# Design review of a minibinder against FMN reductase

The target is FMN reductase from Pseudomonadota.

Target sequence: MSRTLKVVALSGGPYRPSRTLVLTQALLAELARHLNIESRLIELTDIARPLGSALSRAELSAEVEAQLQAIENADLLIVASPVYRGSYPGLLKHLFDLVDLNALIDTPVLLAATGGSERHALVLDHQLRPLFSFFQALTLPIGVYASEADFANYQITSEPLKARIRLAAERAVPLFGAHSKQLLKTA

Starting binder sequence: NKRVEEARKKLLKNAKELFEVFKEERKKEGKEEGEDSKEETSKEFLKNLRGVFNEFDHQYLEDFTREEIKEIKGYKEELAKELLEKLKQ

Backbone model:
């Protein structure tokens, strides 16, 4: 009997509406087709002000503290970030400055990003991955980058992007073995 | 200036997409068209539009000159006024 996986997905955009949120939701939905999951979606915009005003973890409200604990206890963490100024938003960094140093050791992390063009697709490898390498997290080699062109009216319209989302979810499955739905789908 | 014109087109596209999504969601919620409702709707739209403008700046305004950025800022102001007037109709 397989255990339900705790999948925590962080949408790192501090504003609404958010293409990053749309991408995050699509990744969660696709993972649920392959794995038996219990999901939590964290939108940075929902916690931005109490997070941004806190200098230390002790200053966080119970609500924001609960989000950090969820991240720290995840079986799989999805981190999706908009590209801001060639990197990720400062508020996303601040969130991870408050996460316990040892909490993400060996945690699988699926990285995703949204940008204005294909120019910044390497933000995944050059900016996001090093952050999680500090935590000794197990970032998946595959990441998902989406540009503005992949969306219309805050919906994914790009078939190449949809295929990449499916591939990313499929590549996550072997990490969890007994929680996998893959044999039922591919058989 | 070709780069500024392209940036304006992208900004217009994003702002119009927000406008249409905002109107569609408001219709689904069945909100009334009273004076107070229109004022609240306008305030909510401007808040969201500022978010779209800020994200545009963070994702698109790379390698632009100071004068080019000033032109784009002026366009944002004109675009916000135009869309707000359309919302009040």
């Amino acid at each position: 009997m397989s255990r339900t996986l705790k999948v925590v997905a962080l949408s790192g955009g501090p504003y609404r509406p958010s293409r990053t949120l749309v991408l995050t939701q699509a990744l969660l939905a696709e993972l649920a087709r392959h794995l038996n999951i219990e999901s939590r979606l964290i939108e940075l915009t929902d916690i931005a002000r109490p997070l941004g005003s806190a200098l230390s973890r002790a200053e966080l409200s119970a609500e924001v503290e609960a989000q950090l604990q969820a991240i720290e206890n995840a079986d799989l963490l999805i981190v999706a970030s908009p590209v801001y100024r060639g990197s990720y938003p400062g508020l996303l960094k601040h969130l991870f400055d408050l996460v316990d140093l040892n909490a993400l050791i060996d945690t699988p992390v699926l990285l995703a990003a949204t940008g204005g063009s294909e120019r910044h697709a390497l933000v995944l490898d050059h900016q996001l991955r090093p952050l999680f390498s500090f935590f000794q997290a197990l970032t998946l080699p595959i990441g998902v980058y989406a540009s503005e062109a992949d969306f219309a009216n805050y919906q994914i319209t790009s078939e190449p992007l949809k295929a990449r989302i499916r591939l990313a979810a499929e590549r996550a499955v072997p990490l969890f073995g007994a929680h996998s739905k893959q044999l039922l789908k591919t058989a | 200036n070709k780069r500024v014109e392209e940036a304006r087109k992208k900004l217009l596209k994003n702002a119009k997409e927000l406008f249409e999504v905002f109107k569609e969601e408001r219709k689904k919620e069945g909100k009334e068209e009273g004076e107070d409702s229109k004022e609240e709707t306008s305030k909510e739209f401007l808040k969201n539009l500022r978010g779209v403008f800020n994200e545009f700046d963070h994702q698109y305004l790379e390698d632009f000159t100071r004068e080019e950025i000033k032109e784009i800022k002026g366009y944002k102001e004109e675009l916000a006024k135009e869309l707000l007037e359309k919302l009040k109709q």

Every structure and effect described here rests on computational prediction, not on measurement.

## Helix 1 and the helix 2 contact face

The first candidate makes the binder change p.Arg8Lys, at a helix 1 position with no lasting target contact. Predicted binding is stronger, and it becomes the current lead. Lys8 makes no steady contact either. Binder Glu55 gains a hydrogen bond to target Tyr84, but nothing local explains the improvement.

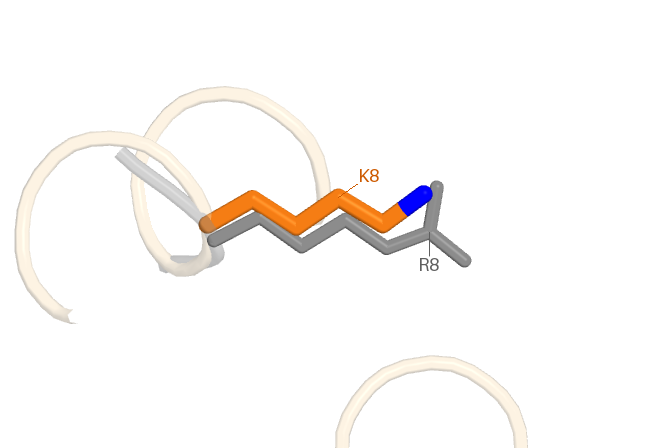
The p.Arg8Lys site, with the old side chain gray and the new one orange; target residues, blue in other close-ups, are too distant to appear. These views use one predicted model apiece and draw its polar contacts as dashes; the text counts only contacts that most of the models share.

Next come p.Gly51Asn and p.His58Gln in helix 2. Gly51 grazes target Tyr15, while His58 rests against target Tyr84 and hydrogen-bonds to Arg85. The pair is expected to enhance affinity and is carried forward. Asn51 lies against Tyr15 and bonds to the backbone of target Arg16. Gln58 keeps the histidine's contacts and adds packing against Arg85. Either change could account for the gain.

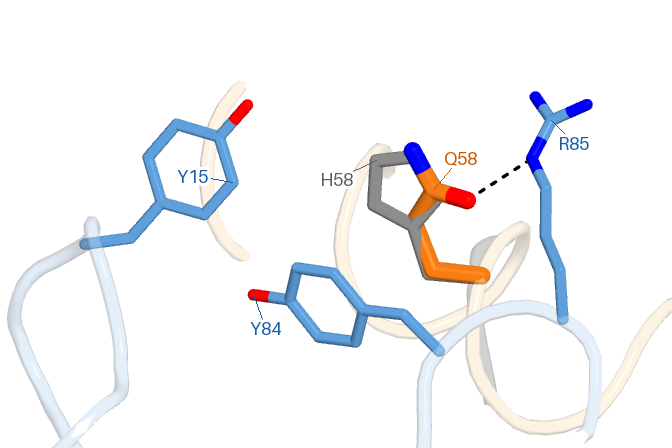
The p.His58Gln change with target Tyr15, Tyr84 and Arg85.

The next candidate combines p.Asn14Arg, p.Gln58Met and p.Glu62Arg. Asn14 hydrogen-bonds to target Arg19 and Glu148, Gln58 engages target Tyr84 and Arg85, and Glu62 forms a salt bridge with target Arg119 and a hydrogen bond with His120. It is predicted to bind more weakly and is set aside. Arg14 pairs with Glu148 but sits near the positive Arg19, Met58 loses a hydrogen bond to Arg85, and Arg62 only brushes His120. Placing positive charges by the target's arginines is a plausible part of the cost.

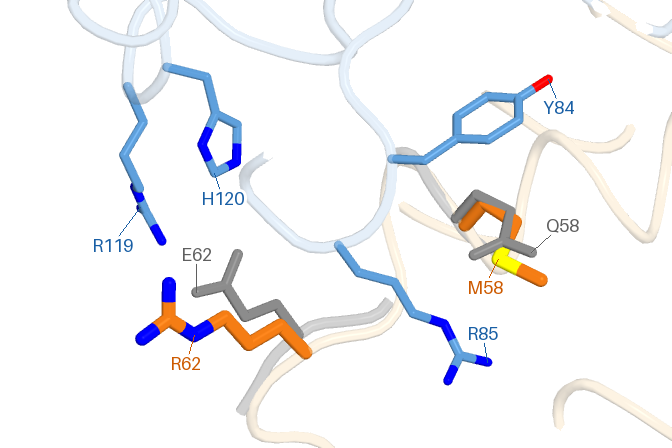
The p.Gln58Met and p.Glu62Arg changes with target Tyr84, Arg85, Arg119 and His120.

## Around target Tyr15, Pro17 and Arg19

Another candidate carries p.Lys13His, p.Leu18Phe and p.Asn51Gln. Lys13 skims target Glu148 and Phe151, Leu18 sits against target Pro17, and Asn51 contacts target Tyr15 and Arg16. Predicted binding is much weaker than for the current lead. His13 has no steady contact, and Phe18 still meets Pro17, though binder Val52 no longer does. The longer Gln51 misses the Arg16 backbone. A poorer fit along this target loop seems likely, but no single change can be blamed.

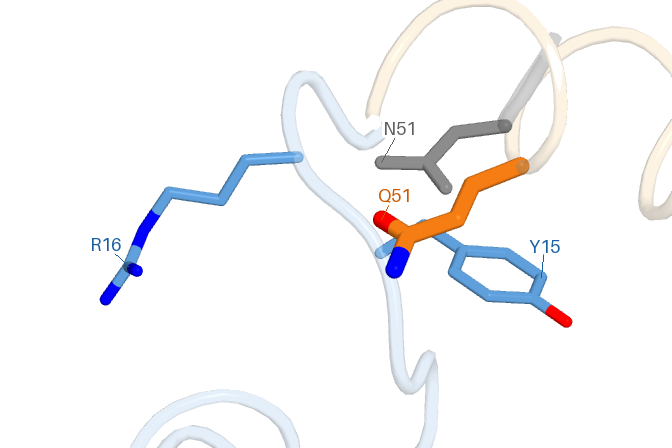
The p.Asn51Gln change with target Tyr15 and Arg16.

The changes p.Glu17Phe and p.Glu55Leu replace two acids with hydrophobic residues. Glu17 forms a salt bridge with target Arg19 and touches Asn153, while Glu55 both packs against and hydrogen-bonds to target Tyr84. Together they are expected to reduce affinity sharply. No reliable bound arrangement emerges, so the loss of those polar bonds is only a suspected cause.

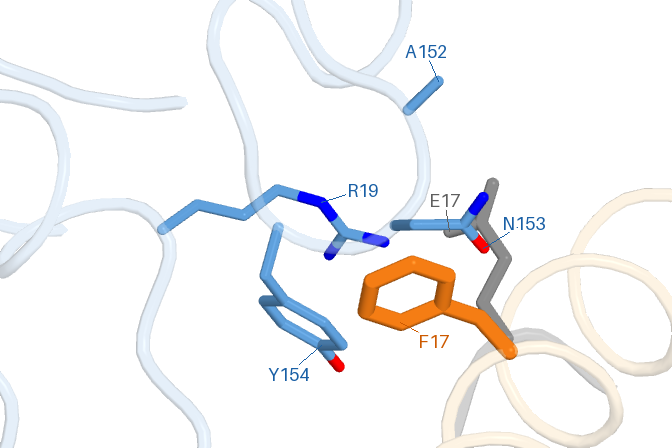
The p.Glu17Phe change, overlaid on the earlier design's pose, with target Arg19, Ala152, Asn153 and Tyr154.

Of the residues replaced by p.Glu25Lys, p.Asp36Glu and p.Val52Ala, only Val52 steadily touches the target, at Pro17. This candidate is predicted to bind more weakly. Ala52 loses that contact, although binder Lys13 gains a bond to the backbone of target Phe151. Reduced nonpolar packing on the proline ring is the simplest reading, but the other changes may contribute.

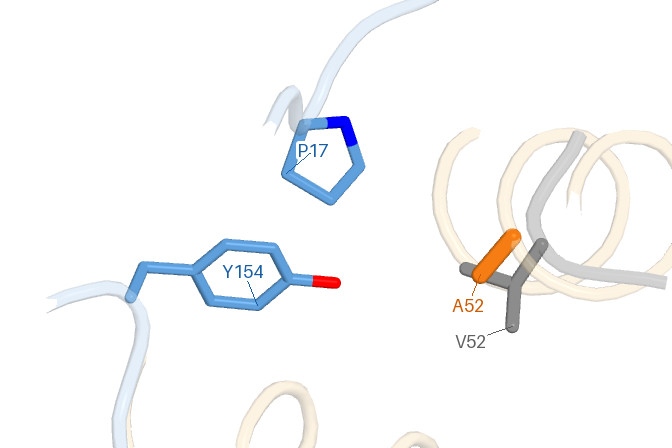
The p.Val52Ala change with target Pro17 and Tyr154.

On its own, p.Leu18His alters the other binder residue resting on target Pro17. Predicted binding weakens. His18 scarcely reaches the proline, and binder Asn51 loses its bond to the target Arg16 backbone. A polar ring probably suits this spot less well than an aliphatic side chain.

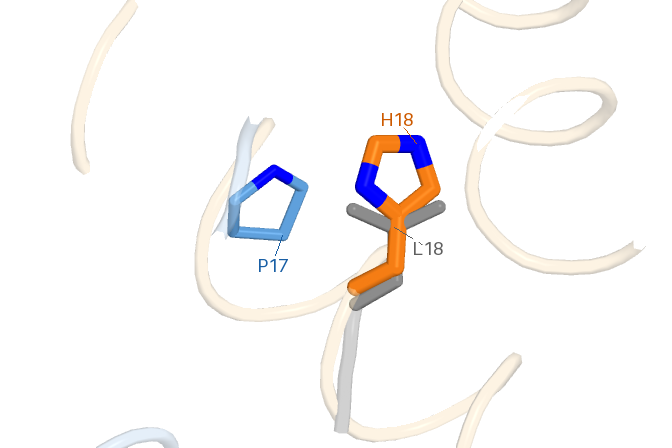
The p.Leu18His change beside target Pro17.

## Helix 2 and the loop that follows

The next candidate pairs p.Gln58Ile with p.Glu62Tyr. Gln58 contacts target Tyr84 and Arg85, and Glu62 contacts target Arg119 and His120. It is predicted to bind far more weakly. Ile58 retains only Tyr84, and Tyr62 offers Arg119 a hydrogen bond in place of a salt bridge. Binder Gln59 also loses target Val83, Thr114 and Gly115, suggesting that this end of the helix no longer seats well.

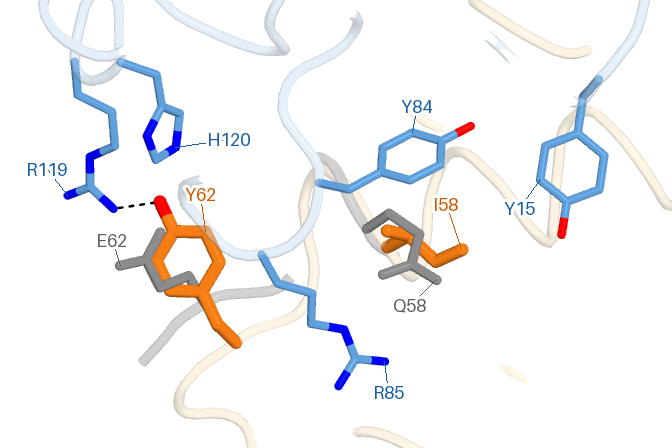
The p.Gln58Ile and p.Glu62Tyr changes with target Tyr15, Tyr84, Arg85, Arg119 and His120.

With p.Asn51Phe, an aromatic ring replaces the amide that touches target Tyr15 and bonds to the Arg16 backbone. The change is expected to reduce affinity. Phe51 keeps the Tyr15 packing but cannot supply the hydrogen bond, which probably matters. Binder Val52 also loses target Pro17, and binder Gln59 its bond to target Val83.

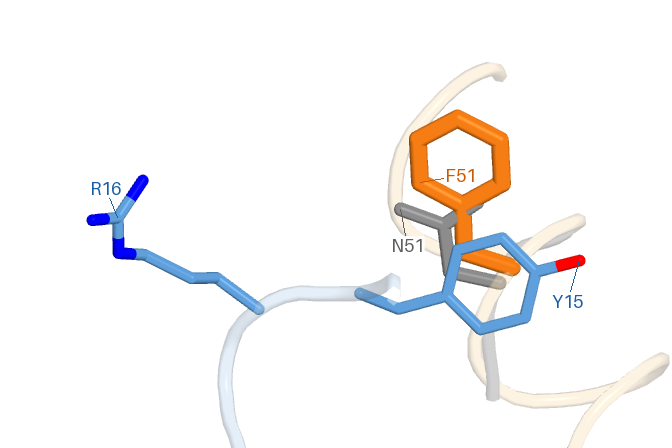
The p.Asn51Phe change with target Tyr15 and Arg16.

In the following candidate, p.Glu55Asp shortens the acid bonded to target Tyr84, and p.Glu62Arg reverses the charge facing target Arg119 and His120. Predicted binding is far weaker. The binder cannot be placed with confidence, so shorter reach and charge repulsion remain conjectures.

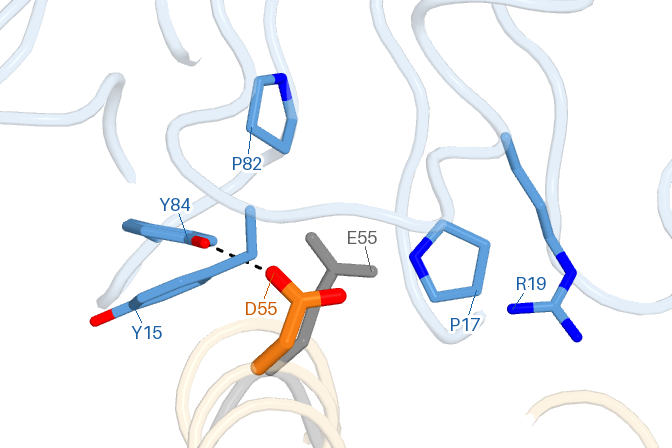
The p.Glu55Asp change with target Tyr15, Pro17, Arg19, Pro82 and Tyr84.

Now p.Glu55Leu appears alone, replacing the glutamate that lies against and bonds to target Tyr84. It is expected to reduce affinity greatly. Leu55 makes only glancing contact with target Arg19 and Tyr84, while binder Asn54 and Gln59 lose their packing on target Tyr15 and Tyr84, respectively. The glutamate appears to help position helix 2.

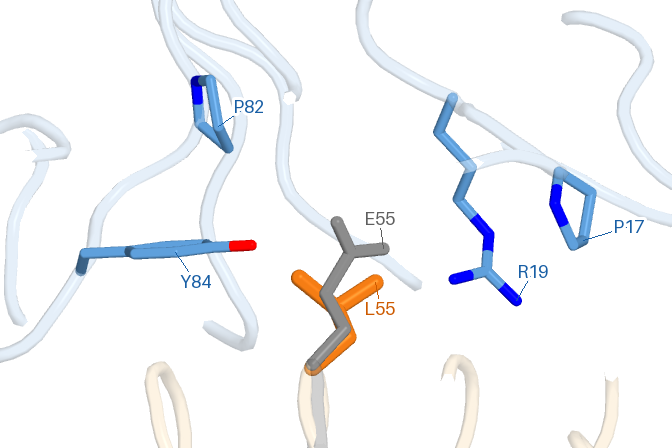
The p.Glu55Leu change with target Pro17, Arg19, Pro82 and Tyr84.

The changes p.Asn51Thr and p.Glu55Val affect the contacts with target Tyr15 and Arg16 and with target Tyr84, respectively. This candidate is predicted to bind much more weakly. Thr51 keeps Tyr15 without the Arg16 bond, and Val55 merely grazes Tyr15 and Tyr84. These short, beta-branched residues lose the hydrogen bonds and also tend to suit helices poorly, and either effect could contribute.

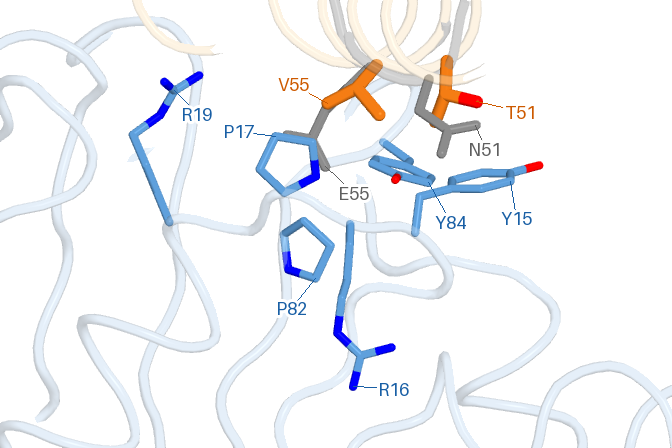
The p.Asn51Thr and p.Glu55Val changes with target residues including Tyr15, Arg16 and Tyr84.

Next, p.Gln58Glu puts a charge on the residue that contacts target Tyr84 and Arg85. Predicted binding is essentially unchanged, so the current lead keeps Gln58. Glu58 preserves the packing and the backbone bond, and its side chain forms a salt bridge with Arg85. The cost of stripping water from the charge may offset the added attraction.

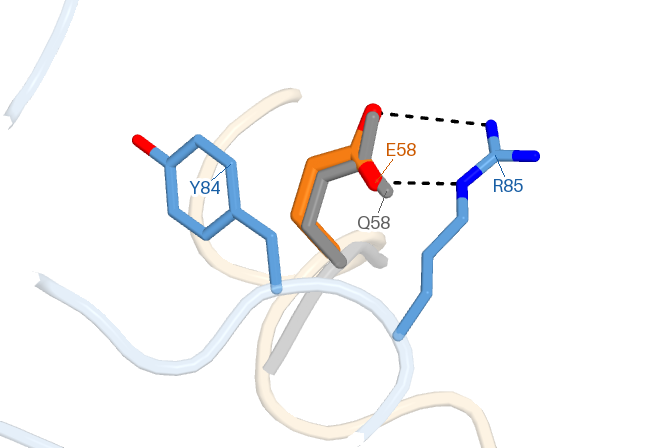
The p.Gln58Glu change with target Tyr84 and Arg85.

## Around target Gly116 and Glu148

The change p.Tyr60Asn replaces a residue that touches target Gly116 and Glu148 in the starting design but has no steady contact in the current lead. The candidate is predicted to bind more tightly and takes over as the current lead. Asn60 hydrogen-bonds to Glu148, while binder Lys10 loses its salt bridge to that residue. A compact amide may fit here more easily than a large ring.

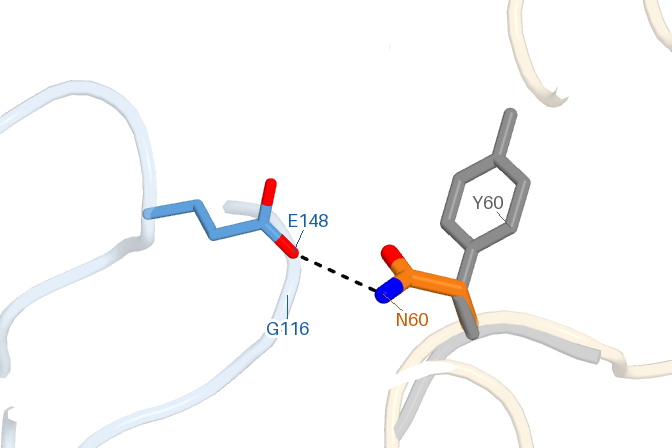
The p.Tyr60Asn change with target Gly116 and Glu148.

Then p.Lys10Arg alters the helix 1 residue bonded to the backbone of target Gly116. Expected affinity stays about the same, and the change is not kept. Arg10 holds that bond and adds a salt bridge to target Glu148, but binder Asn60 loses its own bond there, so the effects may cancel.

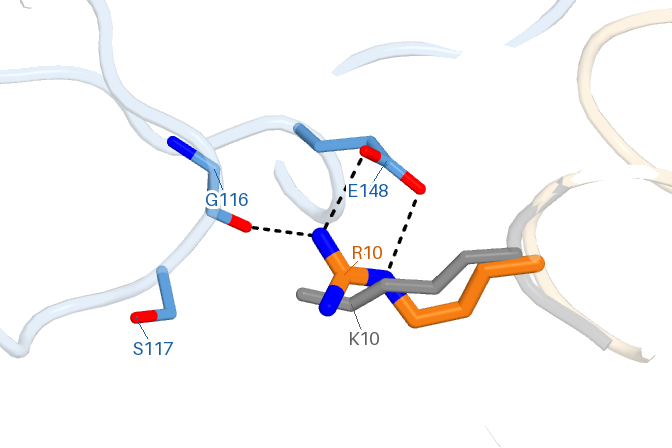
The p.Lys10Arg change with target Gly116, Ser117 and Glu148.

Another candidate joins p.Lys10Arg to p.Leu18Val and p.Glu20Asn. Lys10 bonds to target Gly116, Leu18 rests on target Pro17, and Glu20 has no lasting contact. Predicted binding is stronger, and all three are kept. Arg10 again takes target Glu148 from binder Asn60, Val18 meets target Tyr154, and Asn20 brushes target Asn153. Binder Asn48 now lies against Pro17. Since p.Lys10Arg alone makes little difference, the gain probably involves one or both of the other changes.

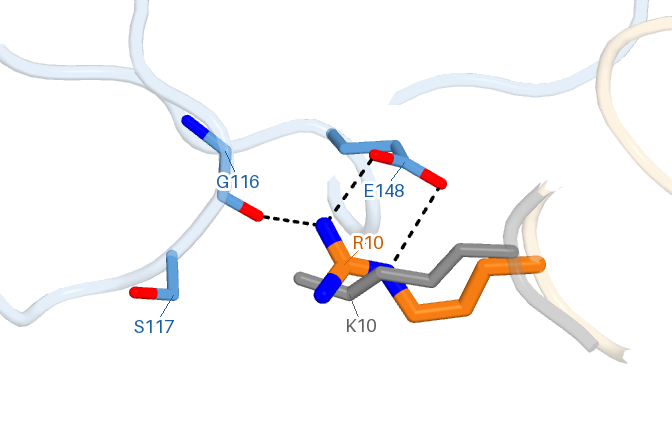
The p.Lys10Arg change in this candidate, with target Gly116, Ser117 and Glu148.

## The whole interface

This last candidate is the best overall and is predicted to bind far more tightly than the starting design, in a confidently modelled complex. It carries p.Arg8Lys, p.Lys10Arg, p.Leu18Val, p.Glu20Asn, p.Gly51Asn, p.His58Gln and p.Tyr60Asn.

Final binder sequence: NKRVEEAKKRLLKNAKEVFNVFKEERKKEGKEEGEDSKEETSKEFLKNLRNVFNEFDQQNLEDFTREEIKEIKGYKEELAKELLEKLKQ

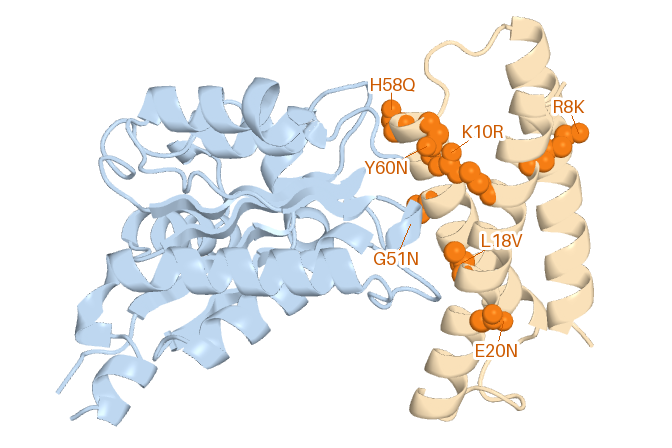
The final complex, with the target pale blue, the binder pale orange and side chains that differ from the start as orange spheres.

The predictions favor a largely polar binder face. On helix 2, they favor Glu55 against target Tyr84, Asn51 reaching the target Arg16 backbone, and glutamine or glutamate at position 58 beside target Arg85. Binder Gln59, never varied, bonds to the backbone of target Val83 and Thr114. Aliphatic residues at binder positions 18 and 52 suit the patch around target Pro17 and Tyr154, and either binder Arg10 or Asn60 can partner target Glu148.

The predictions also favor keeping binder Asn14 and Glu17 near target Arg19, and binder Glu62 near target Arg119 and His120, although that evidence comes only from combined changes. They disfavor hydrophobic replacements at binder positions 51 and 55, histidine at 18 and, less certainly, alanine at 52 or positive charge beside the target's arginines.